# Side-chain swaps in a minibinder against riboflavin kinase

A helical proline, ringed by binder side chains, marks the binding site on riboflavin kinase from Thermoprotei. The binder has 69 residues and meets this site with two helices and a short tail. All structures and binding changes described here are computed, not measured.

Target sequence: MRLEGKVVSGSGRGRYFVSLPIYYLLFTEILNEEPYPGTLNVEVNTPVSDIERLCRPQSVRNVLFEGRLYGGFRYWLGSVGRDSATAVDAVIVRPNLSKHHEGVLEVVSSKYLRELLDVRDGDYVQLELRCF

Starting binder: DEEEEEEDIIILIRYLKLAQIFQKGIRYYEARLAKNPNDPEAREQYKSYKGAYRSVLREARGYIRAIIQ

The two are predicted to dock like this:
């Protein structure tokens, strides 16, 4: 499934999120590489609920750890690029407890995507989602 | 099966507790090195905590799939 989206700012929560040991392990296993500590947030025109209905994601369950609930997430293996020639492997994520607008997806990679793709807020990217 | 998955989650949680302890050590010595980059004790301890953290995460990776569906 191909989507076009606009890069939007995060609150810095992506760096904190990926740096927690549980999420770091999860993304290392999913990517088969160590993740860059951060996310690229991408706003798409299709509500994420519709994306999930049309393109089945994989899931990570919620985990209770030392009295704290770590939220799970839905995810797709895929890629992100400025165009088809510059696409890089990534994990496209929708947290179970996301507070973002319904059209926002978070992208995790082993690379620093803003630098690698030379993108900033307001720029457009292409997402490829592998349906599960 | 569900019982085997529960056992893997228990083991995963034990490793995550150790990883948190080592991550706190990393952050502590990172802060000391930010104030004094030439502190030899802080450099040695930082490397030690980072090594222990990486080792624990490597072991824990064998159990993380218990929460991937």
């Amino acid at each position: 499934m191909r989507l076009e989206g606009k890069v939007v700012s995060g609150s810095g929560r992506g760096r904190y999120f990926v740096s927690l040991p549980i999420y770091y392990l999860l993304f290392t296993e999913i990517l088969n590489e160590e993740p860059y500590p951060g996310t690229l947030n991408v706003e798409v025109n299709t509500p994420v609920s519709d994306i999930e209905r049309l393109c089945r994601p994989q899931s990570v369950r919620n985990v209770l750890f030392e009295g704290r609930l770590y939220g799970g997430f839905r995810y797709w293996l895929g890629s992100v690029g400025r165009d088809s020639a510059t696409a890089v492997d990534a994990v496209i994520v929708r947290p179970n407890l996301s507070k973002h607008h319904e059209g926002v997806l978070e992208v995790v990679s082993s690379k620093y995507l803003r630098e690698l793709l030379d993108v900033r807020d307001g720029d457009y990217v292409q997402l490829e989602l592998r349906c599960f | 099966d569900e019982e085997e998955e529960e056992e893997d989650i228990i083991i995963l949680i034990r490793y995550l507790k150790l990883a948190q302890i080592f991550q706190k050590g990393i952050r502590y010595y990172e802060a000391r090195l930010a104030k004094n980059p030439n502190d030899p004790e802080a450099r040695e301890q930082y490397k030690s905590y980072k090594g222990a953290y990486r080792s624990v995460l490597r072991e824990a990776r064998g159990y993380i799939r218990a929460i991937i569906q």

The proline, target Pro21, belongs to a helical surface that also carries Ile22, Leu25, Leu26 and Glu29. Beside it lies a stretch of strand and loop from Ser59 to Glu66. Each mutant is built from and compared with the template, the best design so far.

## 1. I67L

Once I67L is in place, the binder is predicted to bind the target more tightly. At the end of binder helix 2, Ile67 touches target Ile22, Leu26, Val60, Arg61 and Val63. Leucine keeps only Ile22 and Arg61, including the backbone hydrogen bond to the latter, so the contacts do not explain the gain. This mutant becomes the template.

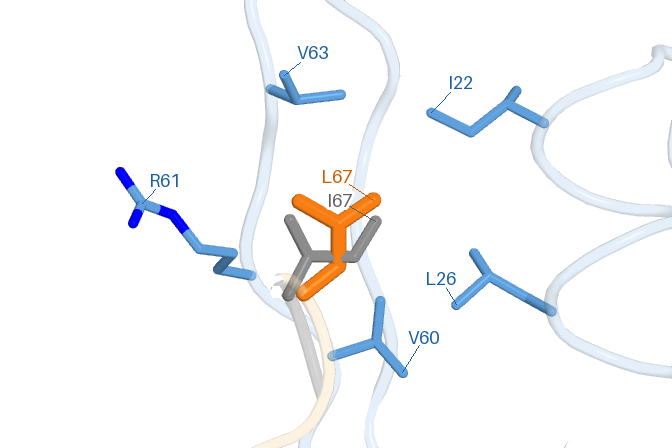
The I67L swap, with the old side chain gray, the new one orange, and target Ile22, Leu26, Val60, Arg61 and Val63 blue. Here and below, any dashes link polar atoms that lie close in one sampled model; only those that persist from model to model count as bonds in the text.

## 2. K17S and R61Q

The K17S and R61Q swaps together enhance predicted affinity. On binder helix 1, Ser17 hydrogen-bonds to target Glu66, where lysine lay against Phe65 and Glu66. On helix 2, Gln61 gives up arginine's salt bridge to target Glu29 and hydrogen bond to Asn32, but rests on Leu25 and hydrogen-bonds to its backbone and to Glu29. Shorter polar side chains may fit more closely, though neither swap is tested alone. Both are carried forward.

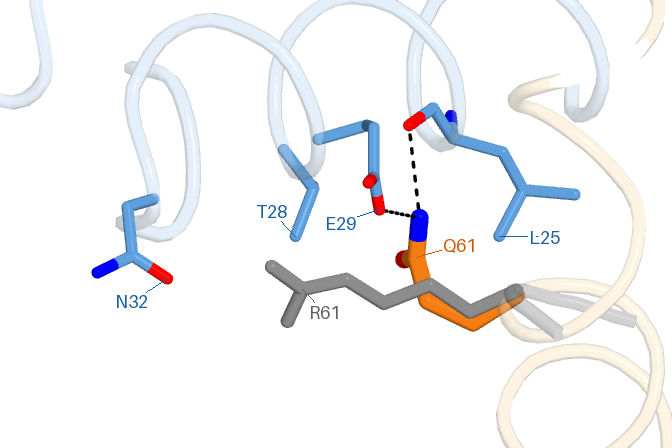
The R61Q swap beside target Leu25, Thr28, Glu29 and Asn32.

## 3. Q69N

With Q69N, modelled binding holds steady. The binder's last residue keeps its hydrogen bonds to target Ser59, including the one between backbones, and loses an apparently dispensable contact with target Arg61. The template is unchanged.

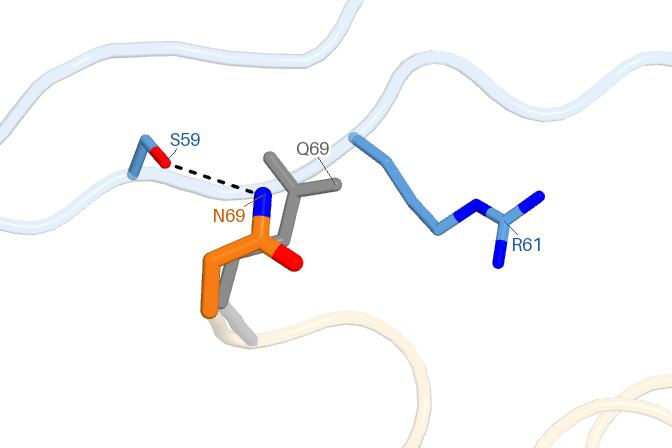
The Q69N swap with target Ser59 and Arg61.

## 4. Q23F and Q61R

Once Q23F and Q61R are introduced, the binder is expected to bind more loosely. On binder helix 1, Phe23 touches target Ser19 and Pro21 but cannot make glutamine's hydrogen bond to the Ser19 backbone. Binder Arg61 regains its links to target Glu29 and Asn32 but lacks the bond to the Leu25 backbone. Either lost bond could contribute, and neither swap is kept.

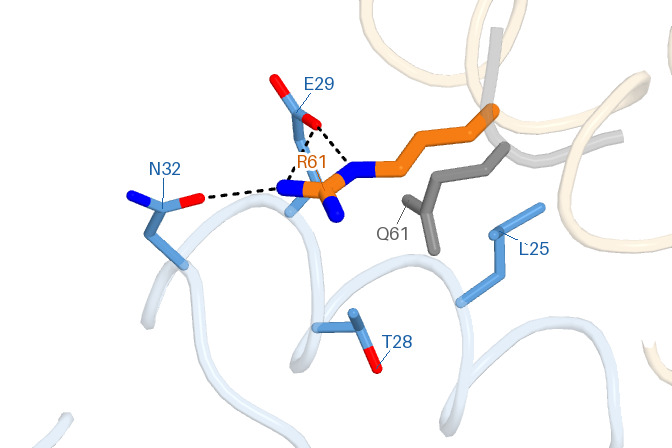
The Q61R swap with target Leu25, Thr28, Glu29 and Asn32.

## 5. Y53W

The Y53W swap reduces predicted affinity. Tyr53 on binder helix 2 rests against target Pro21, whereas tryptophan finds no lasting contact, and binder Gln23 also loses its bond to target Ser19. The larger ring probably fits poorly beside the proline. The template retains Tyr53.

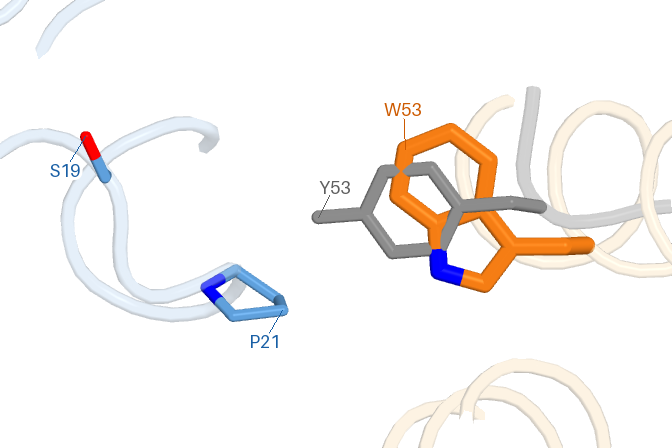
The Y53W swap near target Ser19 and Pro21.

## 6. Q23F

With Q23F alone, modelled binding weakens. Binder Gln23 hydrogen-bonds to the target Ser19 backbone and touches Pro21, but phenylalanine here settles against neither. Binder Gln20 also leaves target Phe65. In this setting the ring seems to cost a polar contact and return nothing, and it is not kept.

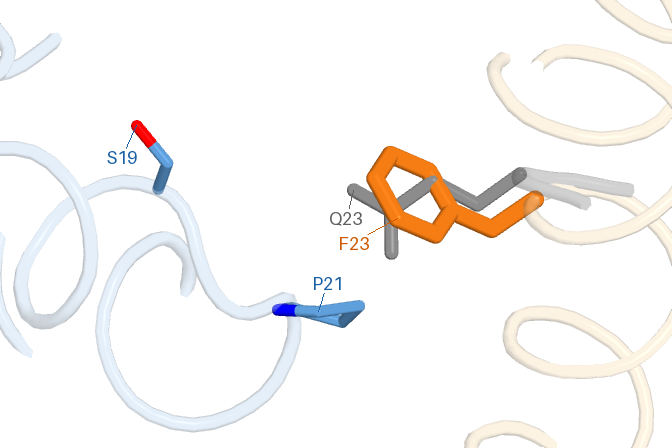
The Q23F swap near target Ser19 and Pro21.

## 7. Q23F, L57I and Q61R

Once Q23F, L57I and Q61R are combined, the binder is predicted to bind far more loosely. The hydrogen bonds to the target Ser19 and Leu25 backbones disappear, as in mutant 4. The added swap, L57I on helix 2, keeps target Tyr24 and Leu25 but loses Pro21. The larger drop suggests that isoleucine, which branches nearer the backbone, fits less well than leucine. The template stands.

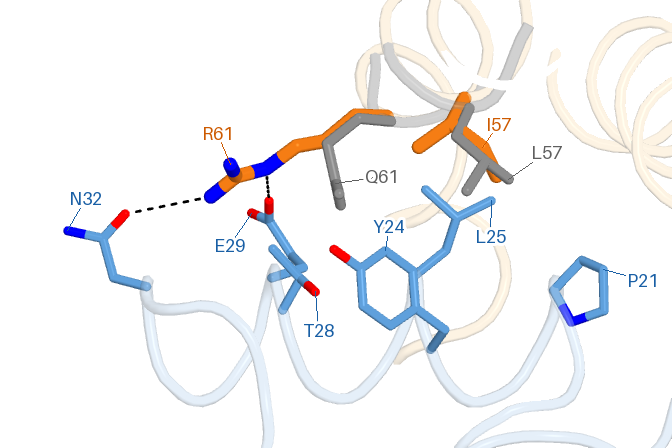
The Q61R and L57I swaps with target Pro21, Tyr24, Leu25, Thr28, Glu29 and Asn32.

## 8. Q20M, Q23F and I64V

The Q20M, Q23F and I64V swaps together enhance predicted affinity. On binder helix 1, Met20 drops glutamine's hydrogen bond to target Tyr70, keeps Phe65 and adds Leu20 and Pro21. Binder Phe23 trades the Ser19 hydrogen bond for packing across target Tyr16, Ser19 and Pro21. On helix 2, Val64 touches target Leu25, Leu26 and Glu29, just as isoleucine does.

Since Q23F alone is unfavorable, its effect appears to depend on its companions. Methionine, one helical turn away, may form a continuous nonpolar patch with the ring, but no single swap can be credited. All three enter the template.

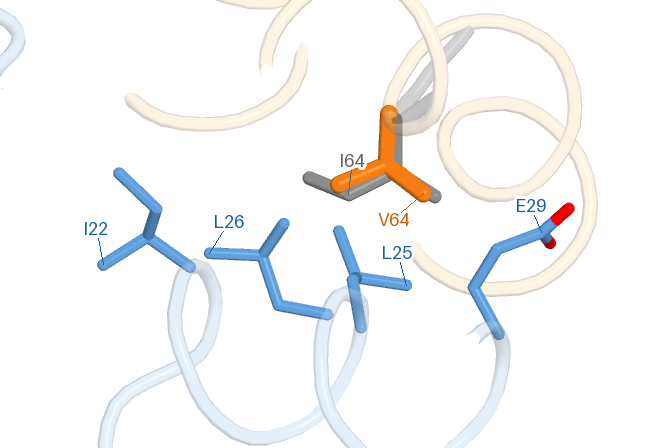
The I64V swap among target Ile22, Leu25, Leu26 and Glu29.

## 9. V64S

With V64S, modelled binding weakens sharply. Serine still touches target Leu25 and Leu26 but loses Glu29, while binder Gln61 loses both its packing and its hydrogen bond at Leu25. A small hydroxyl side chain is probably a poor partner for two leucines, and new polar contacts elsewhere do not compensate. Val64 stays.

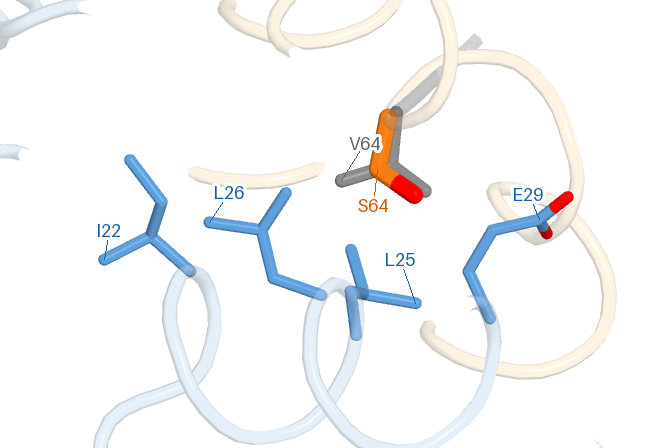
The V64S swap among target Ile22, Leu25, Leu26 and Glu29.

## 10. I13F and Q69N

Once I13F and Q69N are made, the binder is expected to bind about as before. Phe13 on binder helix 1 covers target Val63 and Phe65 like isoleucine, and binder Asn69 keeps the backbone bond to target Ser59. Binder Glu6 and Ile9 release target Arg61, and binder Met20 leaves Phe65, at no evident net cost. The template is unchanged.

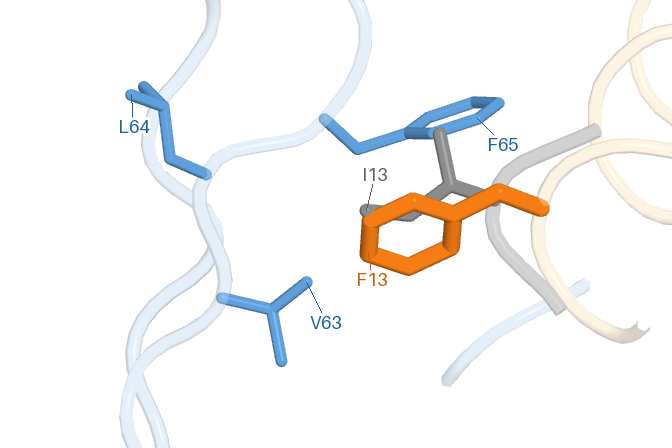
The I13F swap with target Val63, Leu64 and Phe65.

## 11. S17K and R27M

The S17K and R27M swaps are together roughly neutral for predicted affinity. Binder Lys17 replaces serine's hydrogen bond to target Glu66 with packing against Phe65 and Glu66. Further along helix 1, Met27 only grazes target Tyr16, on which arginine rests. Both positions appear tolerant, and neither swap is kept.

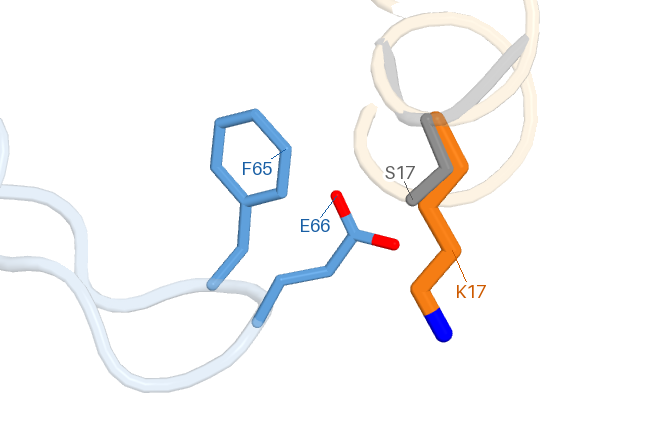
The S17K swap beside target Phe65 and Glu66.

## 12. I13L

With I13L, computed binding holds steady. Leucine keeps target Phe65 and loses Val63. Isoleucine, phenylalanine and leucine all reach Phe65, which suggests that nonpolar cover matters more here than exact shape. The template retains Ile13.

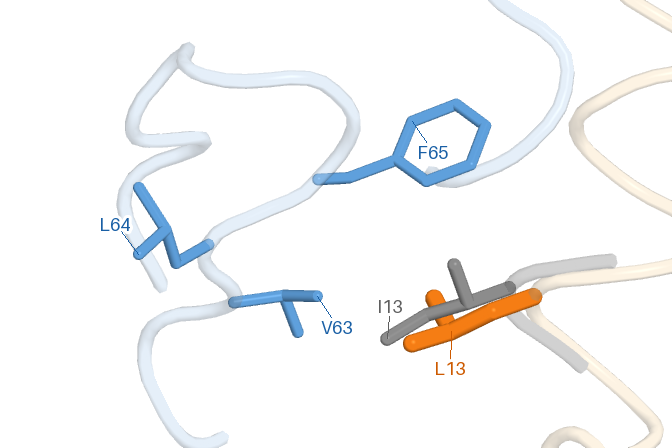
The I13L swap with target Val63, Leu64 and Phe65.

## 13. I13F, L57I and Q69N

Once I13F, L57I and Q69N are combined, the binder is predicted to bind more loosely. Binder Phe13 and Asn69 behave as in the neutral mutant 10, leaving L57I as the only difference in sequence. Ile57 again holds target Tyr24 and Leu25 but misses Pro21, a likely reason for the decline. The template stands.

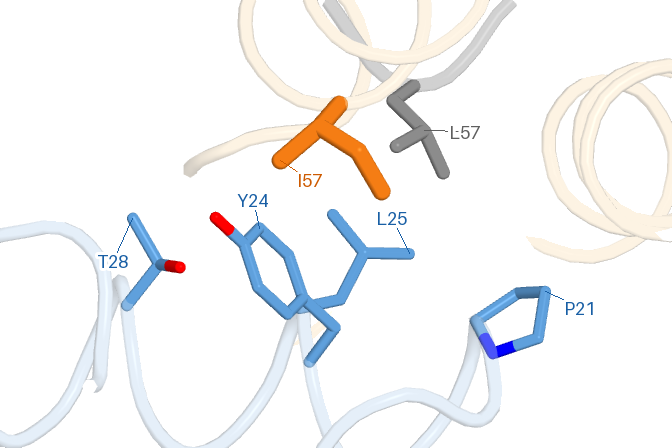
The L57I swap with target Pro21, Tyr24, Leu25 and Thr28.

## 14. R27E and Q69A

The R27E and Q69A swaps leave predicted affinity about level. Binder Glu27 reverses the charge and hardly reaches target Tyr16. Binder Ala69 loses glutamine's packing against target Ser59 but preserves the backbone hydrogen bond, so the tail seems to need no particular side chain here. Neither swap is carried forward.

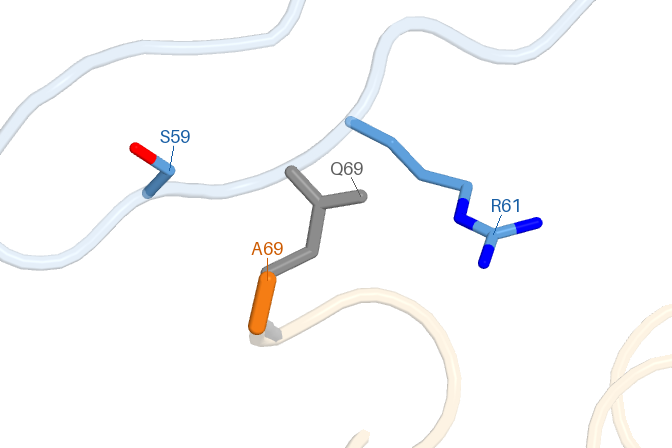
The Q69A swap with target Ser59 and Arg61.

## 15. S17K, R58Q and Q69N

With S17K, R58Q and Q69N, modelled binding is essentially unchanged. Binder Lys17 leans on target Glu66 in place of serine's hydrogen bond, and binder Asn69 keeps the backbone bond to target Ser59. Position 58 on binder helix 2 has no persistent target contact as either residue. The template remains as it is.

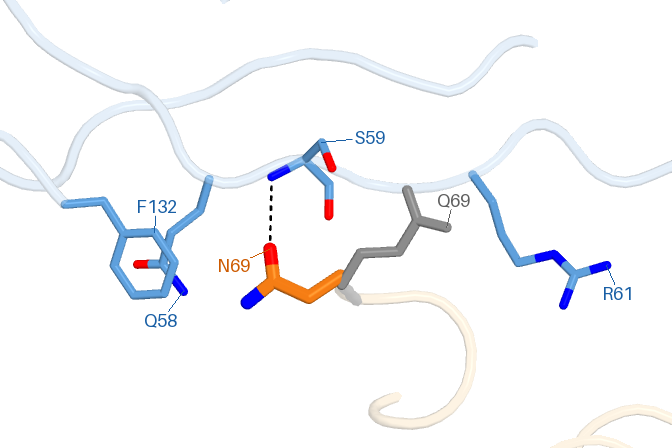
The Q69N swap with target Gln58, Ser59, Arg61 and Phe132.

## 16. I9L, I13F and L57I

Once I9L, I13F and L57I are introduced, the binder is expected to bind more loosely. Leu9 on binder helix 1 only brushes target Arg61, which also loses its salt bridge to binder Glu6 and its packing with binder Leu67. Phe13 keeps target Val63 and Phe65, while Ile57 again loses target Pro21. The result matches the other L57I mutants, although I9L may contribute. None of these swaps is kept.

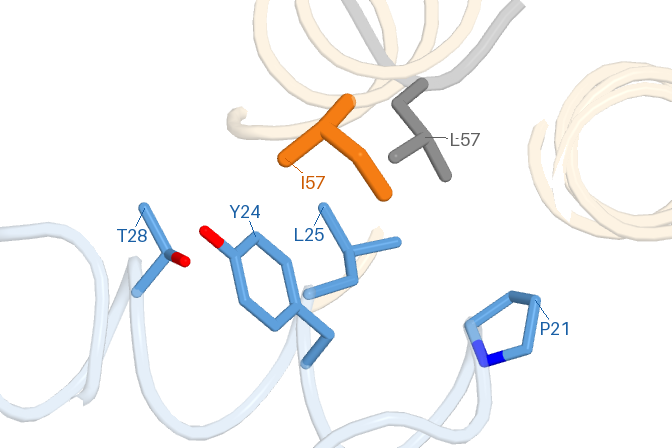
The L57I swap beside target Pro21, Tyr24, Leu25 and Thr28.

## 17. Q61V

The Q61V swap reduces predicted affinity. Valine still touches target Leu25 but loses Thr28, and its side chain cannot hydrogen-bond to the Leu25 backbone or Glu29. This binder position appears to need both reach and a polar tip. Gln61 stays.

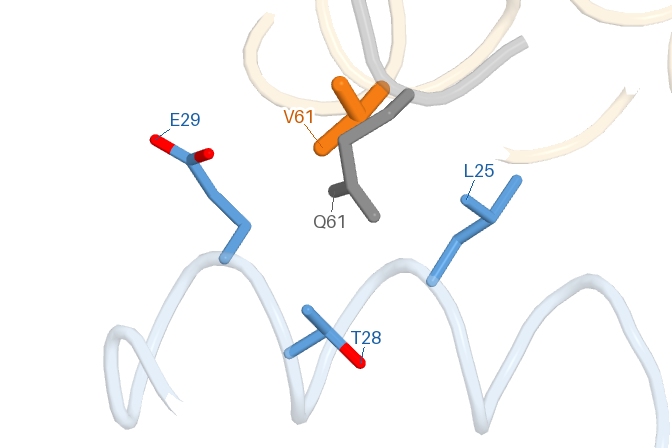
The Q61V swap with target Leu25, Thr28 and Glu29.

## The best design and what the target favors

Mutant 8 is the best design overall. It carries K17S, Q20M, Q23F, R61Q, I64V and I67L, has a confidently modelled interface, and is predicted to bind far better than the starting binder.

Final binder: DEEEEEEDIIILIRYLSLAMIFFKGIRYYEARLAKNPNDPEAREQYKSYKGAYRSVLREAQGYVRALIQ

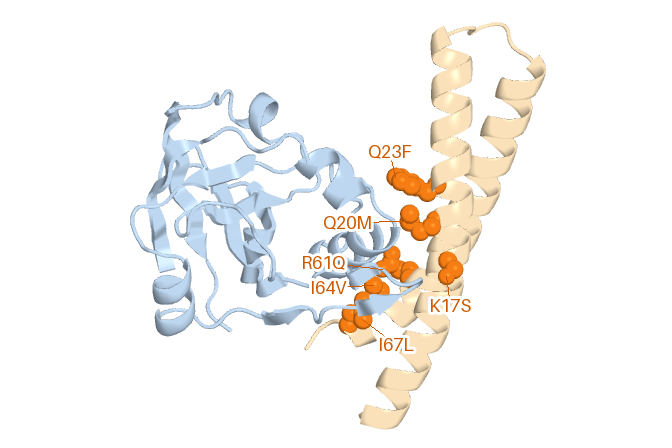
The final complex, with the target pale blue, the binder pale orange and side chains that differ from the start as orange spheres.

The predictions favor a close nonpolar enclosure of target Pro21, formed by binder Leu16, Ala19, Met20, Phe23, Tyr53 and Leu57. Of these, Phe23 is favored only alongside Met20 and Val64. Along helix 2, they favor glutamine at 61 to hydrogen-bond with the target Leu25 backbone and Glu29, an aliphatic side chain at 64 against target Leu25 and Leu26, and leucine at 67. Binder position 13 accepts several nonpolar residues against target Phe65, while binder positions 17, 27, 58 and 69 appear permissive, the last holding on through its backbone.

The predictions disfavor isoleucine at binder position 57 and tryptophan at 53, both of which lose target Pro21. They also disfavor Q23F on its own, valine at 61 and, strongly, serine at 64.